# Fitting a minibinder to a dioxygenase ferredoxin

A tyrosine flanked by glutamates marks the binding site on the target, the ferredoxin subunit of bifunctional 3-phenylpropionate/cinnamic acid dioxygenase from Pseudomonadota. Facing it is an 84-residue helical minibinder.

Target sequence: MAASHLVAKTTEIAEDEAKRVTVGDQQIAIFNLDGTFYATDDVCTHAYASLSEGYIEDGCVECPLHAGLFDIKTGKAKGVPVVEDIKTFPVRVEGEDIYVEV

Starting binder: GNPYEGYLTSEEQARKVEELRRKFEGLVRELGLEGDEEVRRAKREVERLLREWQRARTDAEEMEAYLALYRAALRAIKLVRRKR

Predicted starting complex, target first:
Amino acid sequence: MAASHLVAKTTEIAEDEAKRVTVGDQQIAIFNLDGTFYATDDVCTHAYASLSEGYIEDGCVECPLHAGLFDIKTGKAKGVPVVEDIKTFPVRVEGEDIYVEV
Amino acid sequence: GNPYEGYLTSEEQARKVEELRRKFEGLVRELGLEGDEEVRRAKREVERLLREWQRARTDAEEMEAYLALYRAALRAIKLVRRKR
Repeated sequence: MAASHLVAKTTEIAEDEAKRVTVGDQQIAIFNLDGTFYATDDVCTHAYASLSEGYIEDGCVECPLHAGLFDIKTGKAKGVPVVEDIKTFPVRVEGEDIYVEV
Repeated sequence: GNPYEGYLTSEEQARKVEELRRKFEGLVRELGLEGDEEVRRAKREVERLLREWQRARTDAEEMEAYLALYRAALRAIKLVRRKR
């Protein structure tokens, strides 16, 4: 059963930025896109890179090591080279508290 | 298989570095931040890491230097965006 975990405050993550958080054994990237928060696996599916450290533009994040793009809202891999989609996690915000279901 | 298959080539690294550097410098000009001390410091760090990347002698050294440079360029862009 997935459990809801408090992982960050909304004020910790500026627009178009991300924060890596750890829930159990999971490394998760939390993104702020225009005031809405999203969560994905932090480890890129193609290489040992942190997506929370990737360049963010137009709702996508770039893997630092292979430049693959992922749609942050859906986890869908975009463009070439073709790589596997990244997993996403439900996010709930209560006041300034960000919760992720893992 | 090769665990590094799909990593950027030297040419692809160069293109990405130039792309990020242009974004940074463009934002600096747009916001008139050429004289900002934090921005100047970030620019110097990016330039230092660019030279380190250019000096790399092995593929492993190059990729390590590239990642450091990428991270510094991203920090520089974030710094400028936060001053908007």

All structures and binding effects described here are computed predictions rather than measurements. Each mutant is made from, and compared with, the template, meaning the best design so far. Mutations are always in the binder, and the template stays unchanged unless stated.

## Helix 3 and its supporting contacts

Q: Does Leu74 to Arg reduce the binder's affinity?

A: Yes, predicted affinity decreases. Leu74, on helix 3, lies against target Gly54 and Tyr55, whereas the mutant cannot be placed reliably. A long, charged side chain probably suits this aromatic surface poorly.

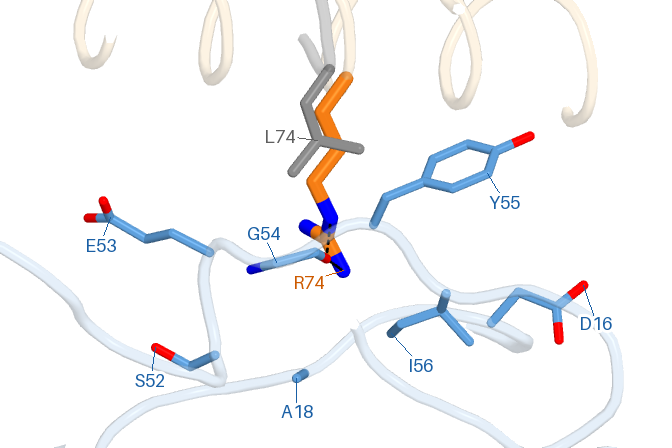
Leu74 to Arg, with the old side chain gray, the new one orange, and target residues including Glu53, Gly54 and Tyr55 blue. The close-ups each come from a single predicted structure, whose polar contacts are dashed; the text counts only contacts that most of the models share.

Q: Should Leu8 to Met, Lys23 to Arg and Tyr70 to Glu go into affinity maturation?

A: No; together they are predicted to undermine binding severely. Loop residue Leu8 touches target His66 and Ala67, and Lys23 on helix 1 meets target Tyr55 and Glu57. Tyr70 on helix 3 hydrogen-bonds to target Glu62 and the Tyr55 backbone. The mutant's pose is uncertain. Glutamate might repel target Glu62, but its effect is not isolated.

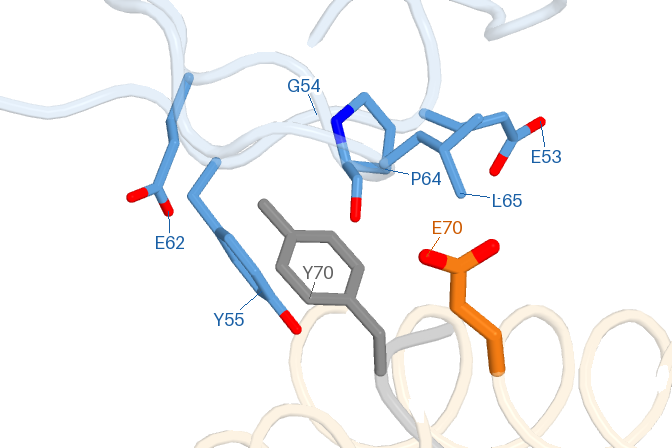
Tyr70 to Glu beside target Tyr55, Glu62 and Pro64.

Q: Is the mutant with Gly6 to Asn, Ile77 to Trp and Arg81 to Tyr better than the template, worse, or the same?

A: Far worse, by prediction. Ile77 on helix 3 rests on target Tyr55, while nearby Arg81 and loop residue Gly6 only graze the target. No dependable pose emerges. Tryptophan may crowd the interface, or the loop may need glycine's flexibility.

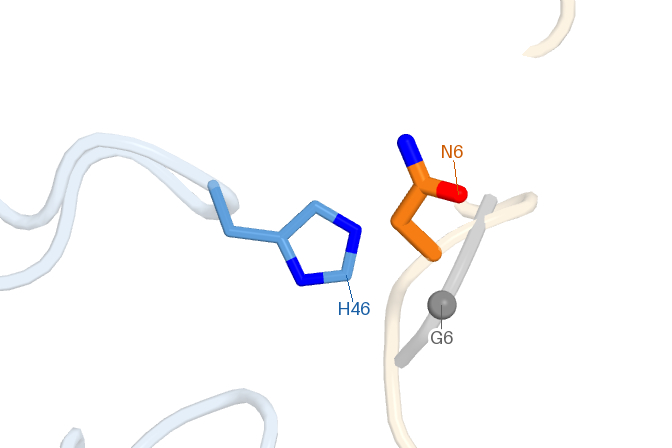
Gly6 to Asn near target His46.

Q: Does Lys78 to Asn sacrifice binding strength?

A: No, predicted strength improves, and this mutant becomes the template. Both side chains touch target Glu17 from helix 3. Nearby, binder Arg81 gains a hydrogen bond to the target's Ile56 backbone, and binder Arg84 a salt bridge to target Asp16. The shorter asparagine may let this end of the helix settle closer.

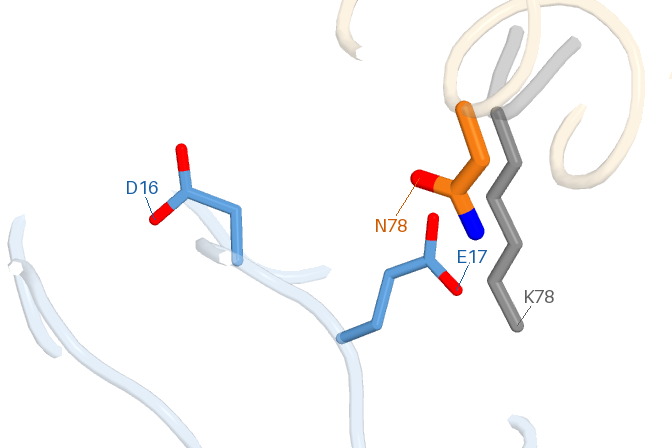
Lys78 to Asn beside target Asp16 and Glu17.

Q: Does Leu74 to Pro reduce affinity?

A: Yes, computed affinity falls sharply. Leucine covers target Glu53, Gly54 and Tyr55, while the mutant finds no convincing placement. Proline lacks the backbone hydrogen that helices rely on, so it probably distorts helix 3.

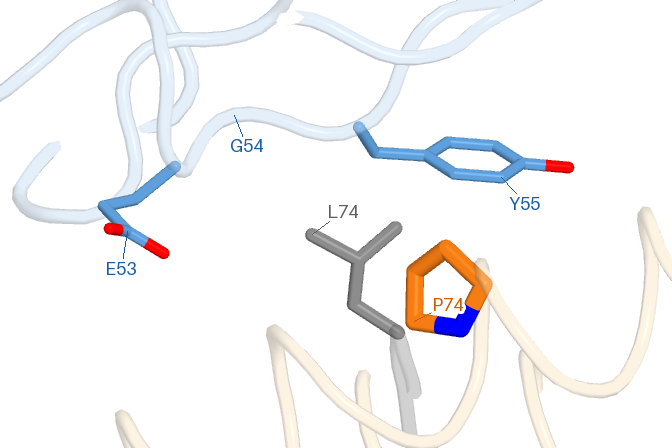
Leu74 to Pro opposite target Glu53, Gly54 and Tyr55.

## Around target Glu62 and Pro64

Q: Should Lys16 to Val and Glu19 to Arg go into affinity maturation?

A: Yes; the pair is predicted to boost binding and joins the template. On helix 1, valine gives up Lys16's salt bridge to target Glu62, while Arg19 forms one where Glu19 places a like charge. Replacing repulsion with attraction plausibly helps, though neither mutation is tested alone. Binder Tyr66 also gains a hydrogen bond to the target's Pro64 backbone, and binder Tyr70 settles against target Glu62.

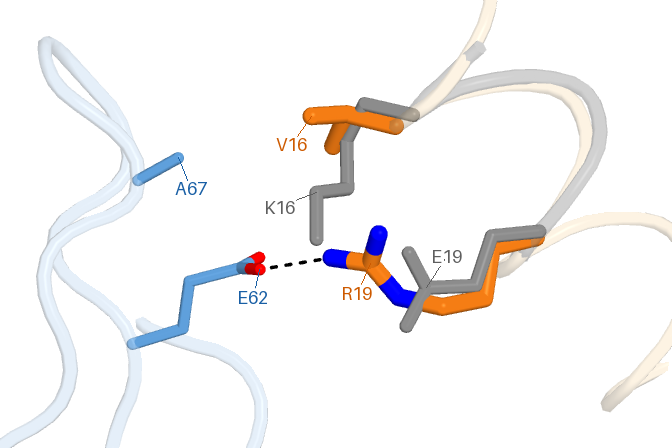
Lys16 to Val and Glu19 to Arg near target Glu62 and Ala67.

Q: Is Tyr66 to Arg with Tyr70 to Val better, worse, or the same?

A: Much worse in the prediction, with no trustworthy pose. In the template, both helix 3 tyrosines hydrogen-bond to the target, and Tyr70 also lies against target Gly54, Glu62 and Pro64. Valine has neither the reach nor the hydroxyl to copy this, although Arg66 may share the blame.

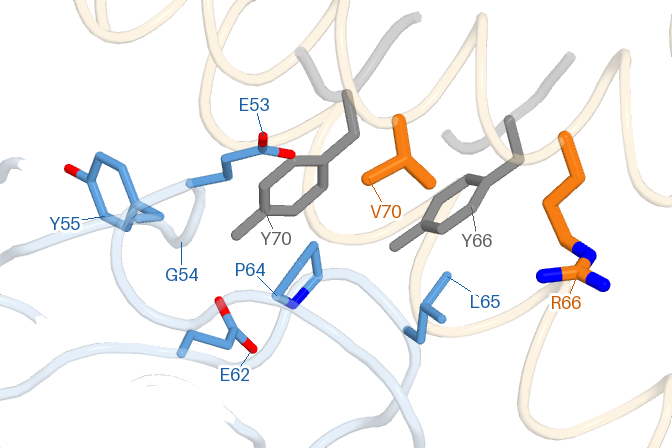
Tyr70 to Val and Tyr66 to Arg near target Tyr55, Glu62 and Pro64.

Q: Do Thr58 to Ser, Leu67 to Met and Leu74 to Val sacrifice binding strength?

A: No, modelled strength improves, and all three enter the template. Loop position 58 has no lasting target contact. On helix 3, Met67 keeps leucine's contacts with target Pro64 and Leu65, while Val74 retains only target Tyr55. Binder Arg71 now leans on target Glu53. The helix may seat better, but no single mutation can take the credit.

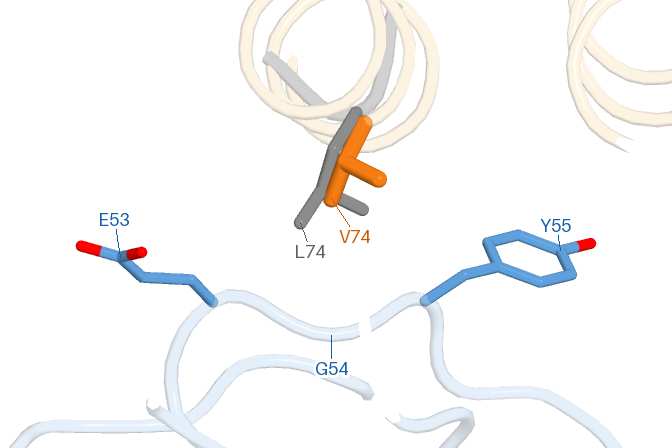
Leu74 to Val beside target Glu53, Gly54 and Tyr55.

## The rim and the binder's loops

Q: Do Tyr66 to Arg and Arg82 to Leu reduce affinity?

A: Yes, affinity is expected to decrease. Leucine removes the salt bridge from the end of helix 3 to target Glu17, and Arg66 loses what is now only a faint touch on target Pro64. Binder Tyr7, Leu8 and Met63 also leave target Leu65. New contacts, from binder Tyr7 to target His66 and binder Gln13 to the target's Leu65 backbone, apparently fail to compensate.

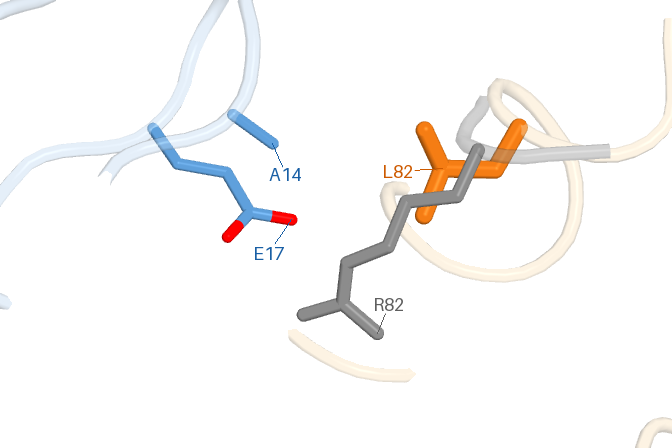
Arg82 to Leu near target Ala14 and Glu17.

Q: Should Ser58 to Thr go into affinity maturation?

A: Optional; predicted binding is about the same, and Ser58 stays. Neither loop residue holds the target, though binder Leu8 picks up target Ala67. This reversal suggests that the earlier three-mutation gain comes from position 67, 74 or both.

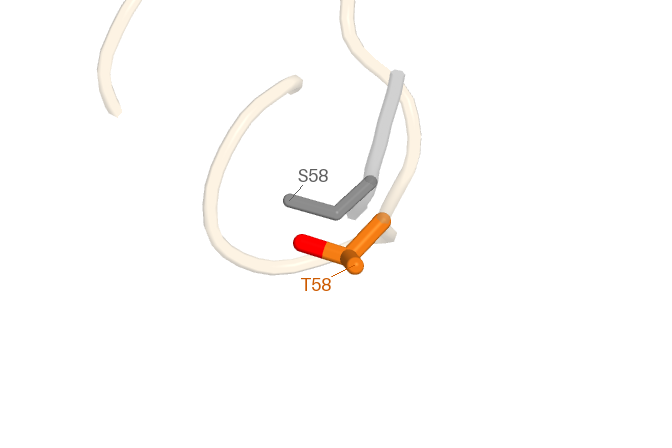
Ser58 to Thr, with no target residue close enough to draw.

Q: How does the mutant with Leu8 to Met, Leu20 to Gln and Arg82 to Met compare with the template?

A: It is predicted to be far worse. Met8 preserves the loop's contacts with target Leu65 and His66. However, polar Gln20 on helix 1 only brushes target Tyr55, where leucine packs, and neutral Met82 cannot form the salt bridge to target Glu17. Those losses are the likelier causes.

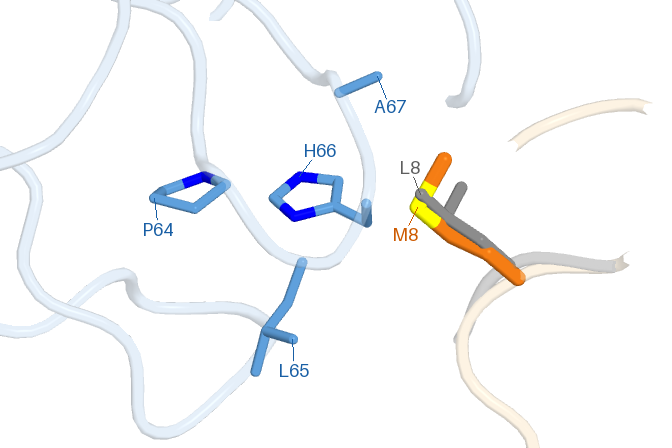
Leu8 to Met beside target Leu65, His66 and Ala67.

Q: Do Arg19 to His, Met63 to Val and Arg82 to Val sacrifice binding strength?

A: Yes, much of the predicted strength is lost. The arginines' salt bridges to target Glu62 and Glu17 disappear, and Val63 on helix 3 loses methionine's contact with target Leu65. His19 merely skims target Tyr55. Losses across the site probably add up.

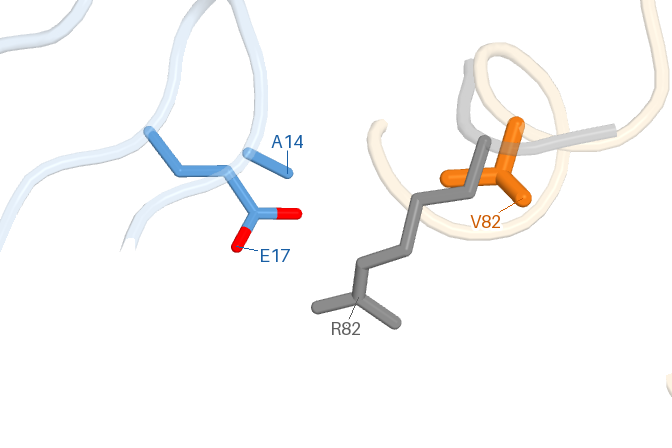
Arg82 to Val near target Ala14 and Glu17.

## The faces of helices 1 and 3

Q: Do Leu20 to Pro and Met67 to Ser reduce affinity?

A: Yes, modelled affinity drops steeply. Pro20 still touches target Tyr55 but may strain helix 1. Small, polar Ser67 no longer covers target Pro64 and Leu65, and binder Met63 also lets go of that patch.

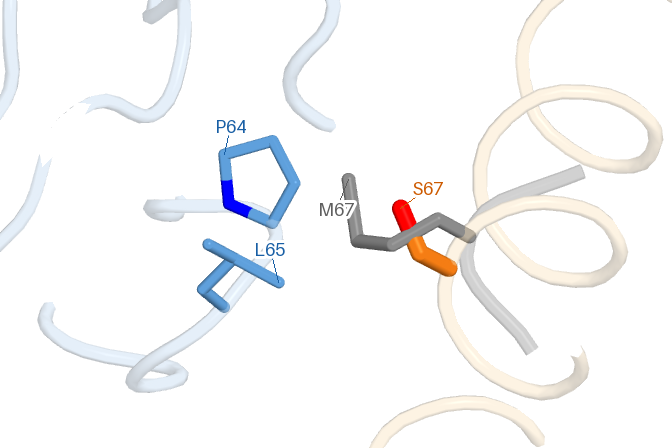
Met67 to Ser opposite target Pro64 and Leu65.

Q: Does Arg71 to Ser belong in affinity maturation?

A: It is optional; computed binding hardly changes, and the template keeps Arg71. Serine gives up packing and a salt bridge between helix 3 and target Glu53. That pair may earn little, since water also stabilizes separated charges.

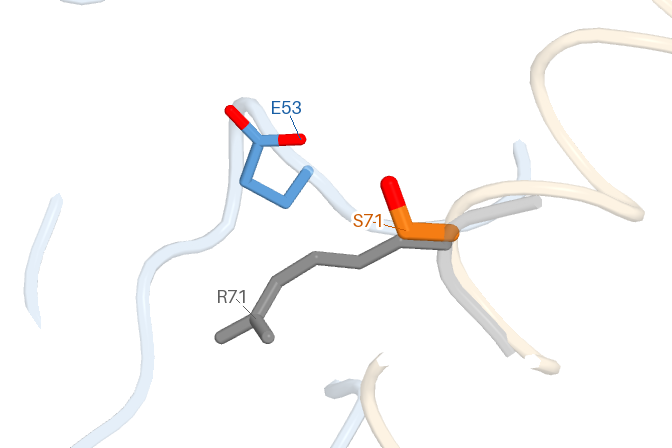
Arg71 to Ser beside target Glu53.

Q: Is Arg19 to Tyr with Tyr70 to Phe better, worse, or the same?

A: Far worse, as modelled. Phe70 still packs against the target but, lacking a hydroxyl, loses the hydrogen bonds to target Glu62 and the Tyr55 backbone. Tyr19 trades the salt bridge to target Glu62 for contact with target Tyr55 and a hydrogen bond to target Glu57. Both mutations deprive the same glutamate of a polar partner, which may explain the drop.

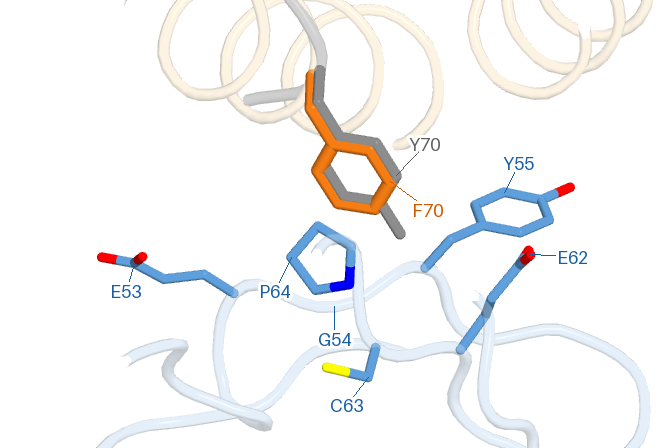
Tyr70 to Phe among target Gly54, Tyr55, Glu62 and Pro64.

Q: Do Arg19 to Val and Asn78 to Met cost binding strength?

A: Yes, predicted strength declines. Met78 touches target Glu17 as asparagine does, but Val19 has no lasting target contact. The missing salt bridge to target Glu62 is the simplest explanation, though Met78 may contribute.

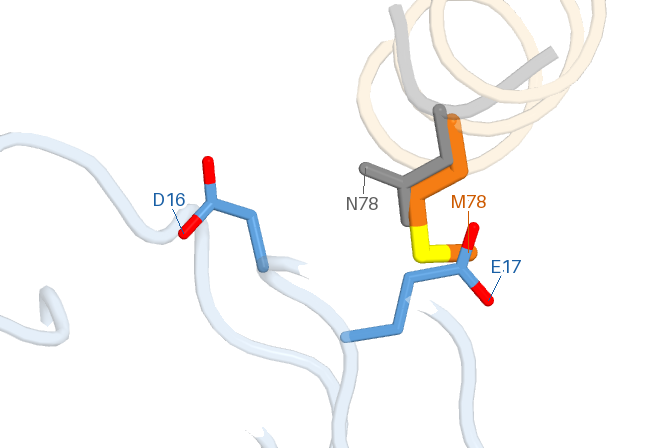
Asn78 to Met near target Asp16 and Glu17.

Q: Does Ala14 to Arg reduce affinity?

A: No, computed affinity holds steady. Neither side chain at this helix 1 position engages the target, although binder Arg82 gains a contact with the target's own Ala14. Positive charge without a partner seems to add little.

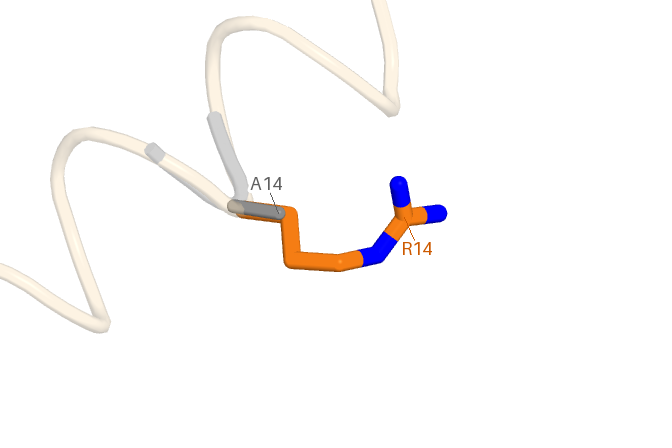
Binder Ala14 to Arg, with no target residue near enough to show.

Q: Should Met67 to Tyr and Tyr70 to Glu go into affinity maturation?

A: No; they are expected to weaken binding greatly, and the pose is unresolved. A rigid ring may fit target Pro64 and Leu65 less well than methionine. Glu70 would also put negative charge where tyrosine hydrogen-bonds to target Glu62.

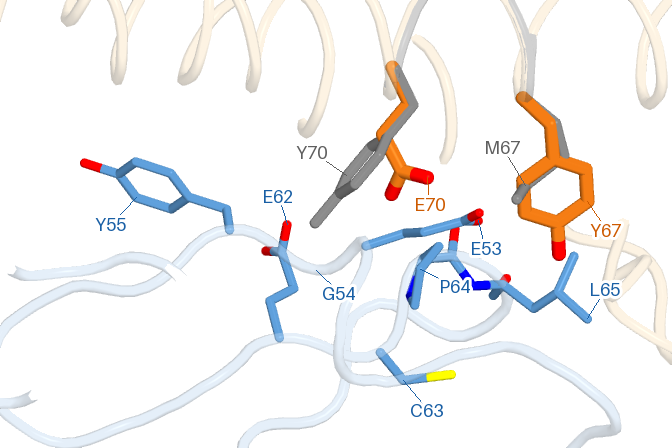
Tyr70 to Glu and Met67 to Tyr, laid onto the template's pose near target Tyr55, Glu62, Pro64 and Leu65.

## The amino terminus and helix 2

Q: Is Asn2 to Ser with Glu37 to Arg better, worse, or the same?

A: About the same by prediction, so the template stands. Neither loop position 2 nor helix 2 position 37 holds the target, before or after. Binder Met63 loses contact with target Leu65 at no evident cost.

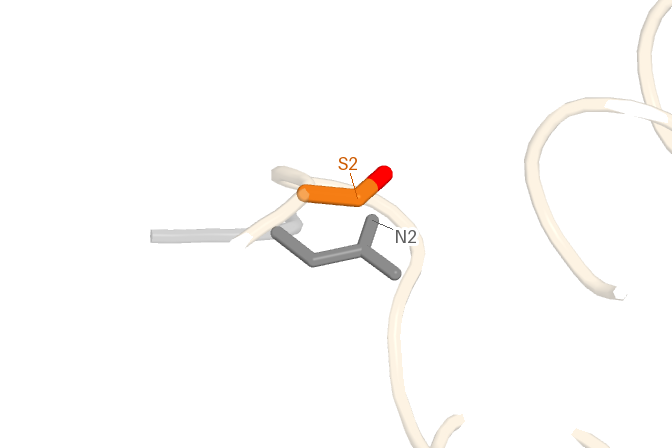
Asn2 to Ser, with no target residue within drawing range.

## The whole interface

The best design carries Lys16 to Val, Glu19 to Arg, Thr58 to Ser, Leu67 to Met, Leu74 to Val and Lys78 to Asn. It is predicted to bind far better than the starting design, and its interface is modelled with confidence.

Final binder: GNPYEGYLTSEEQARVVERLRRKFEGLVRELGLEGDEEVRRAKREVERLLREWQRARSDAEEMEAYMALYRAAVRAINLVRRKR

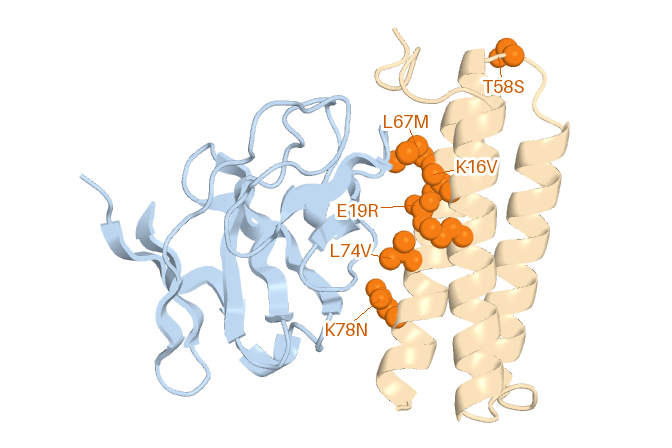
The final complex, with the target pale blue, the binder pale orange and side chains that differ from the start as orange spheres.

The predictions favor a binder that covers two nonpolar patches. Binder Leu20, Val74 and Ile77 supply aliphatic side chains around target Tyr55. Binder Met67 spans target Pro64 and Leu65, with binder Tyr4, Tyr7, Leu8 and Met63 alongside. Between the patches, binder Tyr70 offers both a ring and a hydroxyl. Every mutant replacing it fares far worse, although each also carries another mutation.

Around this core, the predictions favor positive side chains facing particular acids, chiefly binder Arg19 at target Glu62 and binder Arg82 at target Glu17. Binder Lys23 also pairs with target Glu57, while binder Arg71's salt bridge appears dispensable, and asparagine is preferred to lysine at position 78. They argue against proline in the contacting helices, arginine at 74 and, on the evidence of combined mutations, acids near target Glu62 or polar replacements at binder positions 20 and 67.